Mutations in a nanobody designed against an ArsR family transcriptional regulator

The target is an ArsR family transcriptional regulator from Gammaproteobacteria: MFALKGVLRADTQEKILIYLLTRESGYGSEIAAFYSVAVNPVQKQLARLESDGVVVSHLVGKVRVFQLNPRYPFLEPLKLLLKAALNAYPPALSQALLIKRTRPRQAGKPLVAARTTEE

The starting nanobody, numbered sequentially along its chain, is: DVQLVESGGGLVQPGGSLRLSCAASGFTLSDYSMGWFRQAPGKEREFIGTIRASVDFEWYAVSEKGRFTISRDNSKNTLYLQMNSLRPEDTAVYYCARSRRPGRGGDYKYWGQGTLVTVSS

Co-folded model of the target and the binder:
Amino acid sequence: MFALKGVLRADTQEKILIYLLTRESGYGSEIAAFYSVAVNPVQKQLARLESDGVVVSHLVGKVRVFQLNPRYPFLEPLKLLLKAALNAYPPALSQALLIKRTRPRQAGKPLVAARTTEE
Amino acid sequence: DVQLVESGGGLVQPGGSLRLSCAASGFTLSDYSMGWFRQAPGKEREFIGTIRASVDFEWYAVSEKGRFTISRDNSKNTLYLQMNSLRPEDTAVYYCARSRRPGRGGDYKYWGQGTLVTVSS
Repeated sequence: MFALKGVLRADTQEKILIYLLTRESGYGSEIAAFYSVAVNPVQKQLARLESDGVVVSHLVGKVRVFQLNPRYPFLEPLKLLLKAALNAYPPALSQALLIKRTRPRQAGKPLVAARTTEE
Repeated sequence: DVQLVESGGGLVQPGGSLRLSCAASGFTLSDYSMGWFRQAPGKEREFIGTIRASVDFEWYAVSEKGRFTISRDNSKNTLYLQMNSLRPEDTAVYYCARSRRPGRGGDYKYWGQGTLVTVSS
């Protein structure tokens, strides 16, 4: 369960902000897919956050990628609040946010350095 | 190209301290999300902690909180893991890892070969 209910108006705001804190950047469909939620509410909230100066975006290829705005005047207090919320999450959710699972690995094998792949 | 070389492992007594280094080449360390992992014999690889580049954010696994500290020295392009109060269960091969792209945390694509830490009397 998300921890900022009552402070943030919608779970979607917390989901976006936590994703951008942990993954550093993201686009609407990617964020929606991570949480298994509809894309339109995520895109709407991203637009609102950008309009209010909380996030910024830029084009990377065909997609608009968002990140926390480094010039947002309350960025450091916001990061502290989000970090506290992240600390309250179930460990499985926190780990999924911090480590993107790309491919299953066989038990007992370490990951090895891989050549750059295009994905 | 991208290369990560861990060093500083060795034999240490319980309660001791050790600092691991991860020398990076082929990229600017401060541009990327970096992480430390470890793998004990016969166990799955375990996340220790991370330092994100673009949001200046550090996170540690709960079991390691307070004993381990990640830092970096951008002038030496080197990442560090300071380990204190070491225990026999900390015995493992320790790996550093870099995210695939700048500004995209969590997708650890590049890995070092690892450095062995043995905590034993």

All structures, and all judgements of whether a mutation strengthens, weakens or maintains binding, are computed rather than measured.

The first variant carries p.Lys109His, at a CDR3 position where lysine has no stable contact with the target. It ranks higher and becomes the template. In a shifted pose, His109 packs against target Arg105, and binder Gly106 gains a backbone hydrogen bond with target Arg101. A largely neutral ring probably suits this basic stretch better than lysine does.

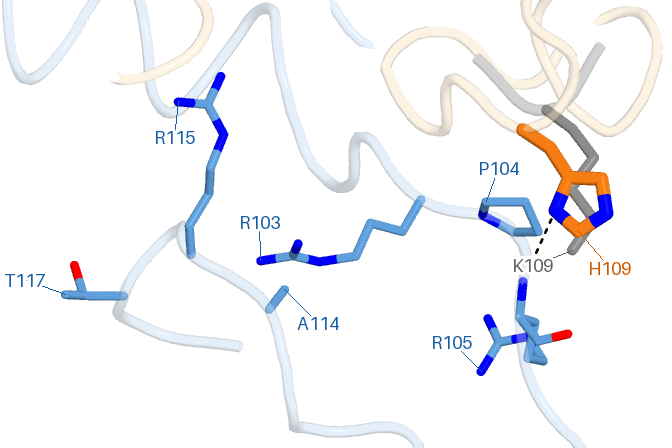
Mutation p.Lys109His, with the old side chain in gray, the new in orange, and target residues including Arg103 and Arg105 in blue. Each close-up shows one of several predicted models, with close polar atoms joined by dashes; the text follows the consensus of the predictions, so the two can differ.

In p.Ser33Gly/p.His109Lys, the CDR1 serine that hydrogen bonds to target Glu24 is replaced, as is the histidine against target Arg105. The modelled interface deteriorates. The pose moves, and Gly33 and Lys109 only graze target Glu24 and Thr102, respectively; either lost interaction could be responsible.

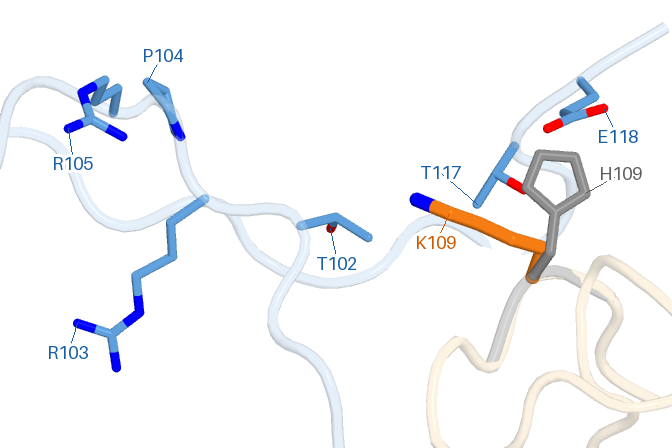
Mutation p.His109Lys with target Thr102, Arg103 and Arg105.

Mutation p.Ser33Tyr alone exchanges the serine bonded to target Glu24 for an aromatic residue. The variant ranks far lower. No reliable pose emerges, perhaps because the rigid ring cannot be accommodated there.

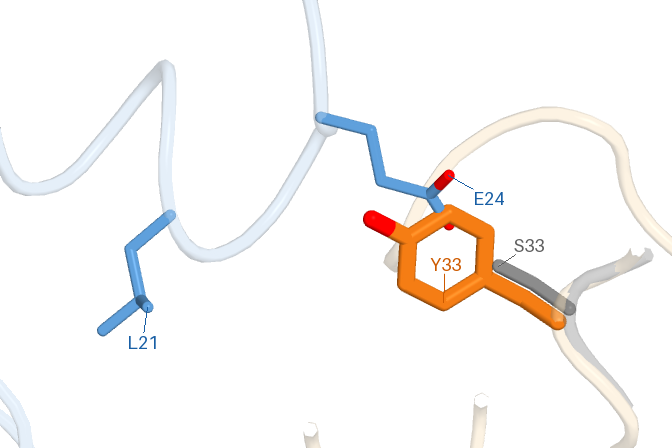
Mutation p.Ser33Tyr overlaid on the template pose, with target Leu21 and Glu24.

Variant p.Val55Ile/p.Arg104Glu/p.His109Glu alters CDR2 and CDR3. Val55 touches target Leu21, Glu24 and Lys79; Arg104 bonds to target Ser25 and Glu30 but lies near the like-charged Lys100; His109 rests against target Arg105. The combination is expected to reduce affinity. Ile55 packs against target Leu21 and Leu68, Glu109 forms salt bridges with target Arg101 and Arg105, and Glu104 makes little contact. Binder Asp107 loses its packing against target Arg101, so the new bridges may not repay the losses.

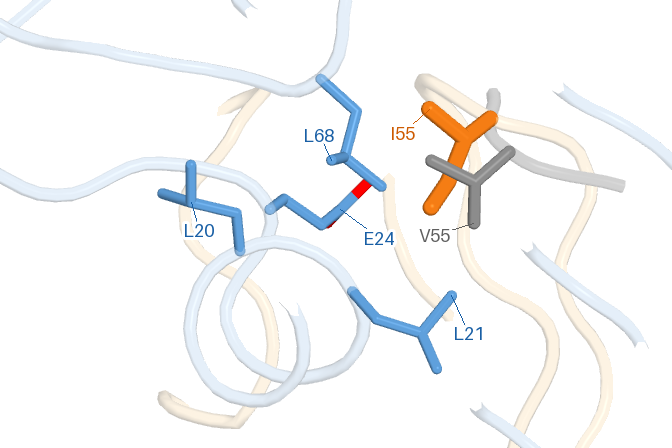
Mutation p.Val55Ile with target Leu21, Glu24 and Leu68.

Mutation p.Gly106Pro replaces a CDR3 glycine whose backbone pairs with that of target Lys100 and Arg101. The modelled interface deteriorates sharply, and the binder cannot be placed with certainty. Proline lacks an amide hydrogen and restricts the backbone, which probably prevents this pairing.

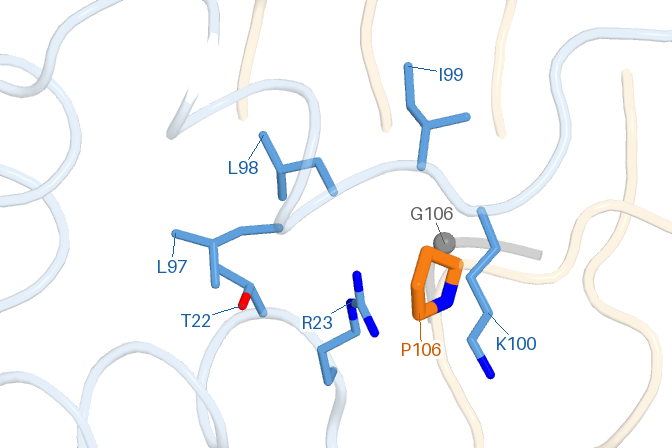
Mutation p.Gly106Pro with target Arg23, Leu98, Ile99 and Lys100.

Variant p.Ser33Glu/p.Arg52Leu/p.Gly103Asp changes a hydrogen-bonding residue in each CDR: Ser33 bonds to target Glu24, Arg52 to the backbone of target Thr22 and Leu98, and Gly103 to target Ser25. It ranks much lower and yields no dependable complex. Repulsion between the added carboxylates and target Glu24 is plausible, though no mutation is isolated.

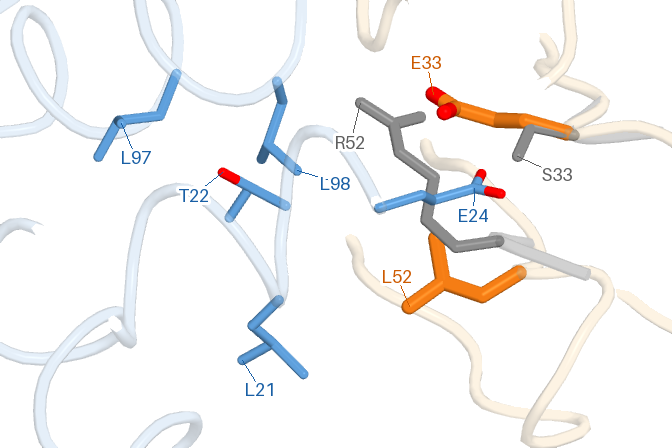
Mutations p.Ser33Glu/p.Arg52Leu overlaid on the template pose, with target Thr22, Glu24 and Leu98.

In p.Phe57Arg/p.Asp107Asn, the original CDR2 phenylalanine lies against target Leu21, Lys83 and Leu86, and the CDR3 aspartate forms a salt bridge with target Arg101. The pair is expected to reduce affinity greatly. The binding mode is unresolved; placing a charge on a nonpolar patch and removing the bridge could both contribute.

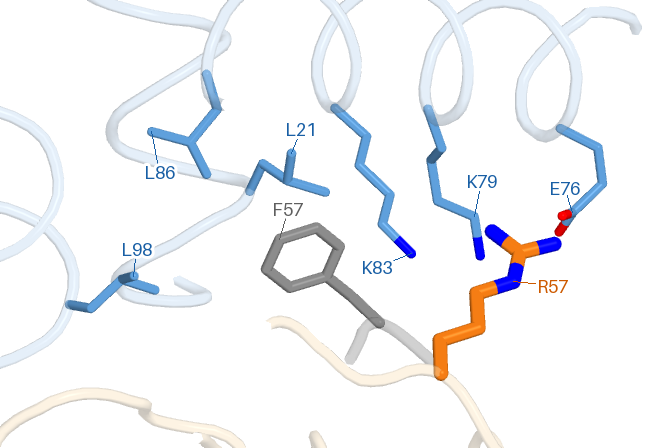
Mutation p.Phe57Arg overlaid on the template pose, with target Leu21, Lys83 and Leu86.

Variant p.Ser33Arg/p.Val55Ile/p.Arg104Glu replaces the serine bonded to target Glu24, the valine against target Leu21 and the arginine paired with target Glu30. The modelled interface improves, and all three mutations join His109 in the template. Arg33 forms a salt bridge with target Glu24 and bonds to the backbone of target Thr22, while binder Arg52 loses its hydrogen bonds. Ile55 and Glu104 make only marginal contact, so the flexible, cationic Arg33 is a plausible but untested source of the gain.

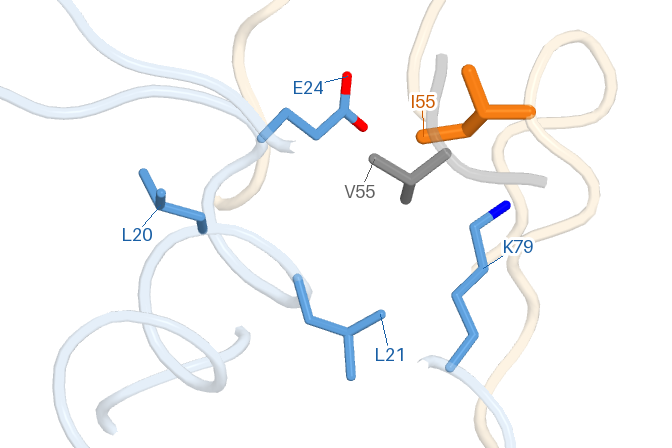
Mutation p.Val55Ile with target Leu21, Glu24 and Lys79.

In p.Arg33Ser/p.Arg52Gly/p.Glu104Arg, both arginines touching target Glu24 are removed, and the glutamate skimming target Arg23 and Glu24 reverts. Predicted affinity is essentially unchanged, and the template is kept. Ser33 and Gly52 hardly reach the target, but Arg104 regains target Ser25 and Glu30, and the shifted CDR2 backbone bonds to target Glu24. These gains may offset the losses.

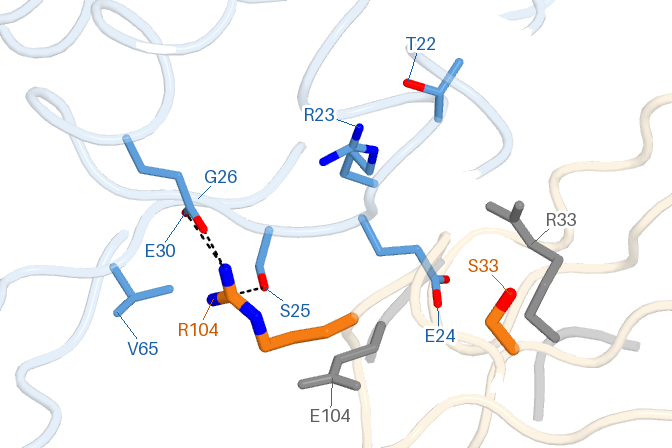
Mutations p.Arg33Ser/p.Glu104Arg with target Glu24, Ser25 and Glu30.

Mutation p.Gly106Pro is next made in the current template, where the glycine still pairs with target Lys100 and Arg101. It ranks far lower. Proline packs against target Arg23 and Leu98 through Lys100 in an altered pose, but the pairing disappears, as does the bond from binder Gly105 to target Arg23. Packing apparently cannot replace these backbone hydrogen bonds.

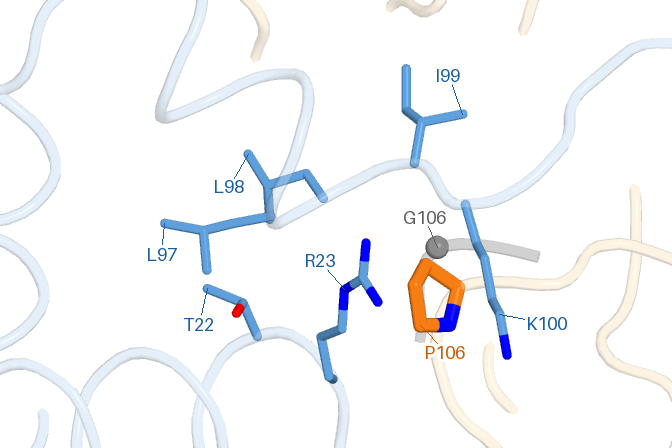
Mutation p.Gly106Pro with target Arg23 and Leu97 through Lys100.

Variant p.Arg52Gly/p.Ala53Gly trims CDR2, where Arg52 leans on target Glu24 and Ala53 has no persistent contact. It is expected to enhance affinity and becomes the template. The glycines themselves make almost no contact, but the pose shifts, binder Ser54 hydrogen bonds to target Glu24 through backbone and side chain, and Ile55 reaches target Leu21. A less bulky, more flexible loop may let these neighbours settle.

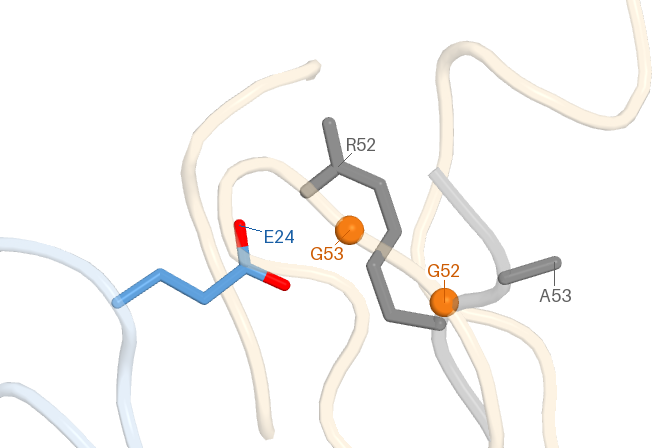
Mutations p.Arg52Gly/p.Ala53Gly with target Glu24.

Variant p.Ile55Asp/p.Phe57Met alters the CDR2 residues covering target Leu21, Leu68, Lys79, Lys83 and Leu98. It ranks lower. Asp55 forms a salt bridge with target Lys79 and Met57 touches target Lys79 and Lys83, but neither reaches the leucines, and the repositioned binder loses the Ser54 bonds to target Glu24. This patch seems to prefer nonpolar coverage to charge pairing.

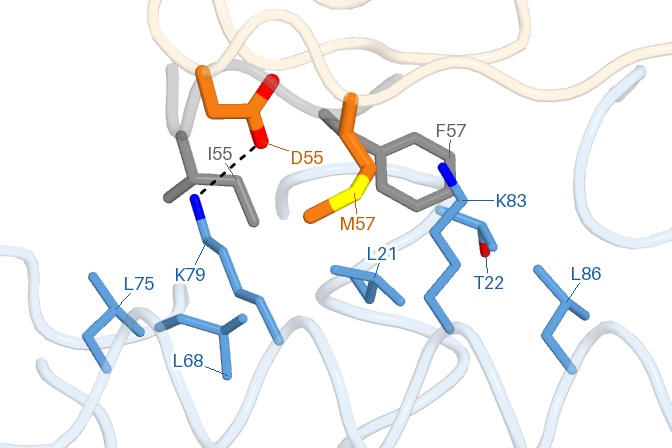
Mutations p.Ile55Asp/p.Phe57Met with target Leu21, Leu68, Lys79 and Lys83.

In p.Arg33Ser/p.Ser54Thr/p.Tyr108Thr, the original Arg33 and Ser54 engage target Glu24, while Tyr108 in CDR3 pairs with the backbone of target Arg101 and Arg103. The modelled interface deteriorates severely, leaving no trustworthy pose. Both sites may be disturbed, but the individual effects cannot be separated.

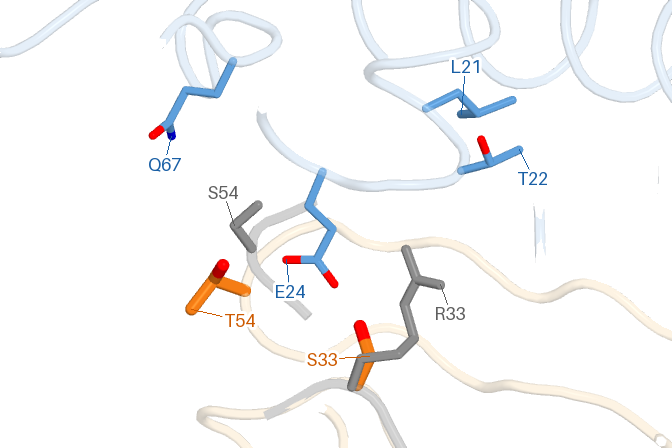
Mutations p.Arg33Ser/p.Ser54Thr overlaid on the template pose, with target Thr22 and Glu24.

Variant p.Gly53Leu/p.His109Glu replaces a glycine that grazes target Glu24 and a histidine now hydrogen bonded to and packed against target Arg103. It is expected to reduce affinity. Leu53 contacts target Glu24, and Glu109 forms a salt bridge and a backbone bond with target Arg105. However, the pose shifts, drawing binder Ile55 off target Leu68 and Phe57 off target Leu21, which may outweigh those gains.

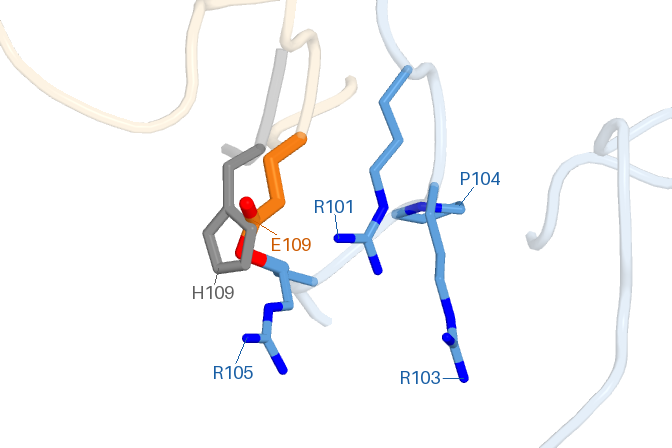
Mutation p.His109Glu with target Arg101, Arg103 and Arg105.

Variant p.Gly53Lys/p.Asp107Gly changes the same glycine near target Glu24 and the aspartate bridged to target Arg101. It ranks much lower. Neither new residue makes appreciable contact, and binder Gly106 and Tyr108 lose their backbone bonds to target Arg101 as the pose moves. Asp107 may hold CDR3 in register, although an effect of Lys53 is not excluded.

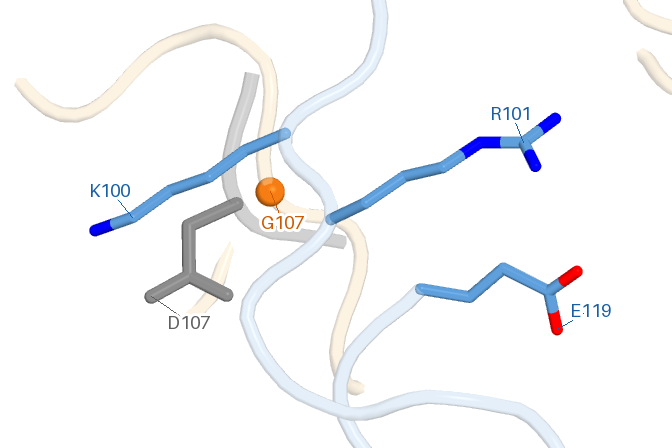
Mutation p.Asp107Gly with target Lys100 and Arg101.

Mutation p.Gly105Trp replaces a CDR3 glycine bonded, backbone to backbone, with target Arg23. A large reduction in affinity is predicted. Tryptophan contacts target Arg23 and Leu97 through Lys100, but that bond is lost, along with the one from binder Gly103 to target Ser25. The bulky ring probably displaces the loop.

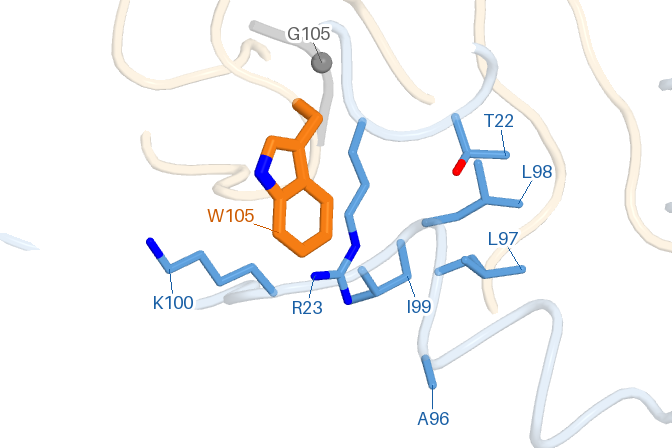
Mutation p.Gly105Trp with target Arg23 and Leu97 through Lys100.

In p.Phe57Thr/p.Gly103Ser/p.Glu104Leu, the original Phe57 covers target Leu21, Lys83 and Leu98, Gly103 bonds to target Ser25, and Glu104 skims target Arg23 and Glu24. The modelled interface deteriorates greatly. Thr57 offers only a hydrogen bond to target Lys83, and Ser103 and Leu104 make scant contact. Loss of the aromatic packing and of the Gly103 bond may both matter.

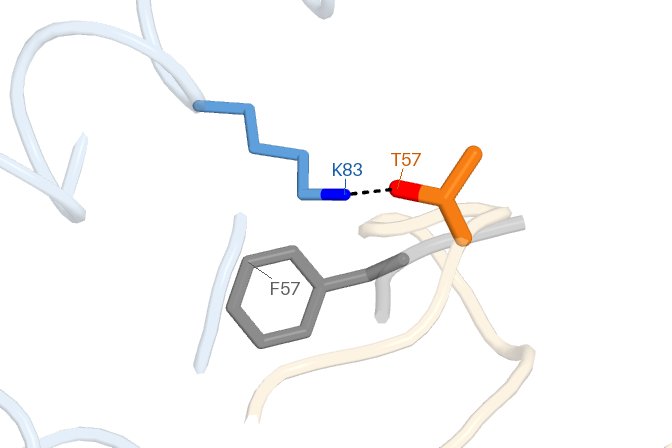
Mutation p.Phe57Thr with target Lys83, the template overlaid on the variant's pose.

The best design is the template established by p.Arg52Gly/p.Ala53Gly. It carries p.Ser33Arg/p.Arg52Gly/p.Ala53Gly/p.Val55Ile/p.Arg104Glu/p.Lys109His, ranks far higher than the starting nanobody and has a confidently predicted interface. Its sequence is: DVQLVESGGGLVQPGGSLRLSCAASGFTLSDYRMGWFRQAPGKEREFIGTIGGSIDFEWYAVSEKGRFTISRDNSKNTLYLQMNSLRPEDTAVYYCARSRRPGEGGDYHYWGQGTLVTVSS

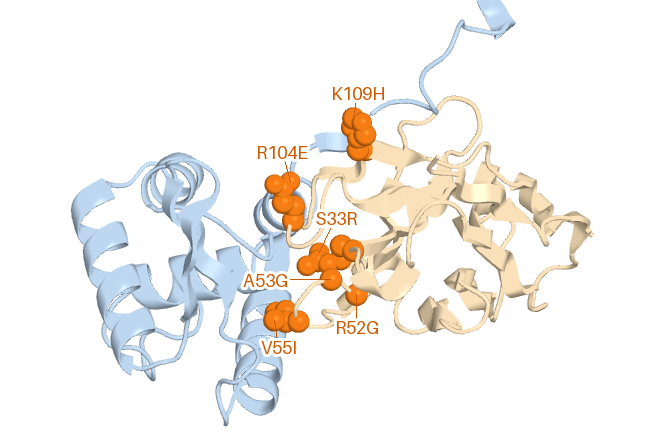
The final complex, with the target in pale blue, the binder in pale orange and side chains that differ from the start as orange spheres.

The predictions favor a binder whose CDR3 pairs with the target backbone at Arg23, Lys100, Arg101 and Arg103. This suggests keeping glycine at binder positions 105 and 106, aspartate at 107 opposite target Arg101, the backbone pairing of Tyr108, and histidine at 109. They also favor nonpolar and aromatic side chains over the target's hydrophobic surface: binder Ile55, Phe57 and Trp59 cover target Leu21, Leu68, Leu86 and Leu98, while framework Phe37 and Phe47 meet target Ile99. Around target Glu24, the preferred arrangement is a cation at binder position 33, a hydrogen-bonding serine at 54 and glycines at 52 and 53.

The predictions disfavor tyrosine at binder position 33, tryptophan at 105 and proline at 106, as well as the tested combinations that remove Phe57 or Asp107 or place an acid at 33, 55 or 109. New salt bridges or extra packing are not expected to enhance affinity when they cost the CDR3 backbone pairing or the nonpolar contacts of CDR2.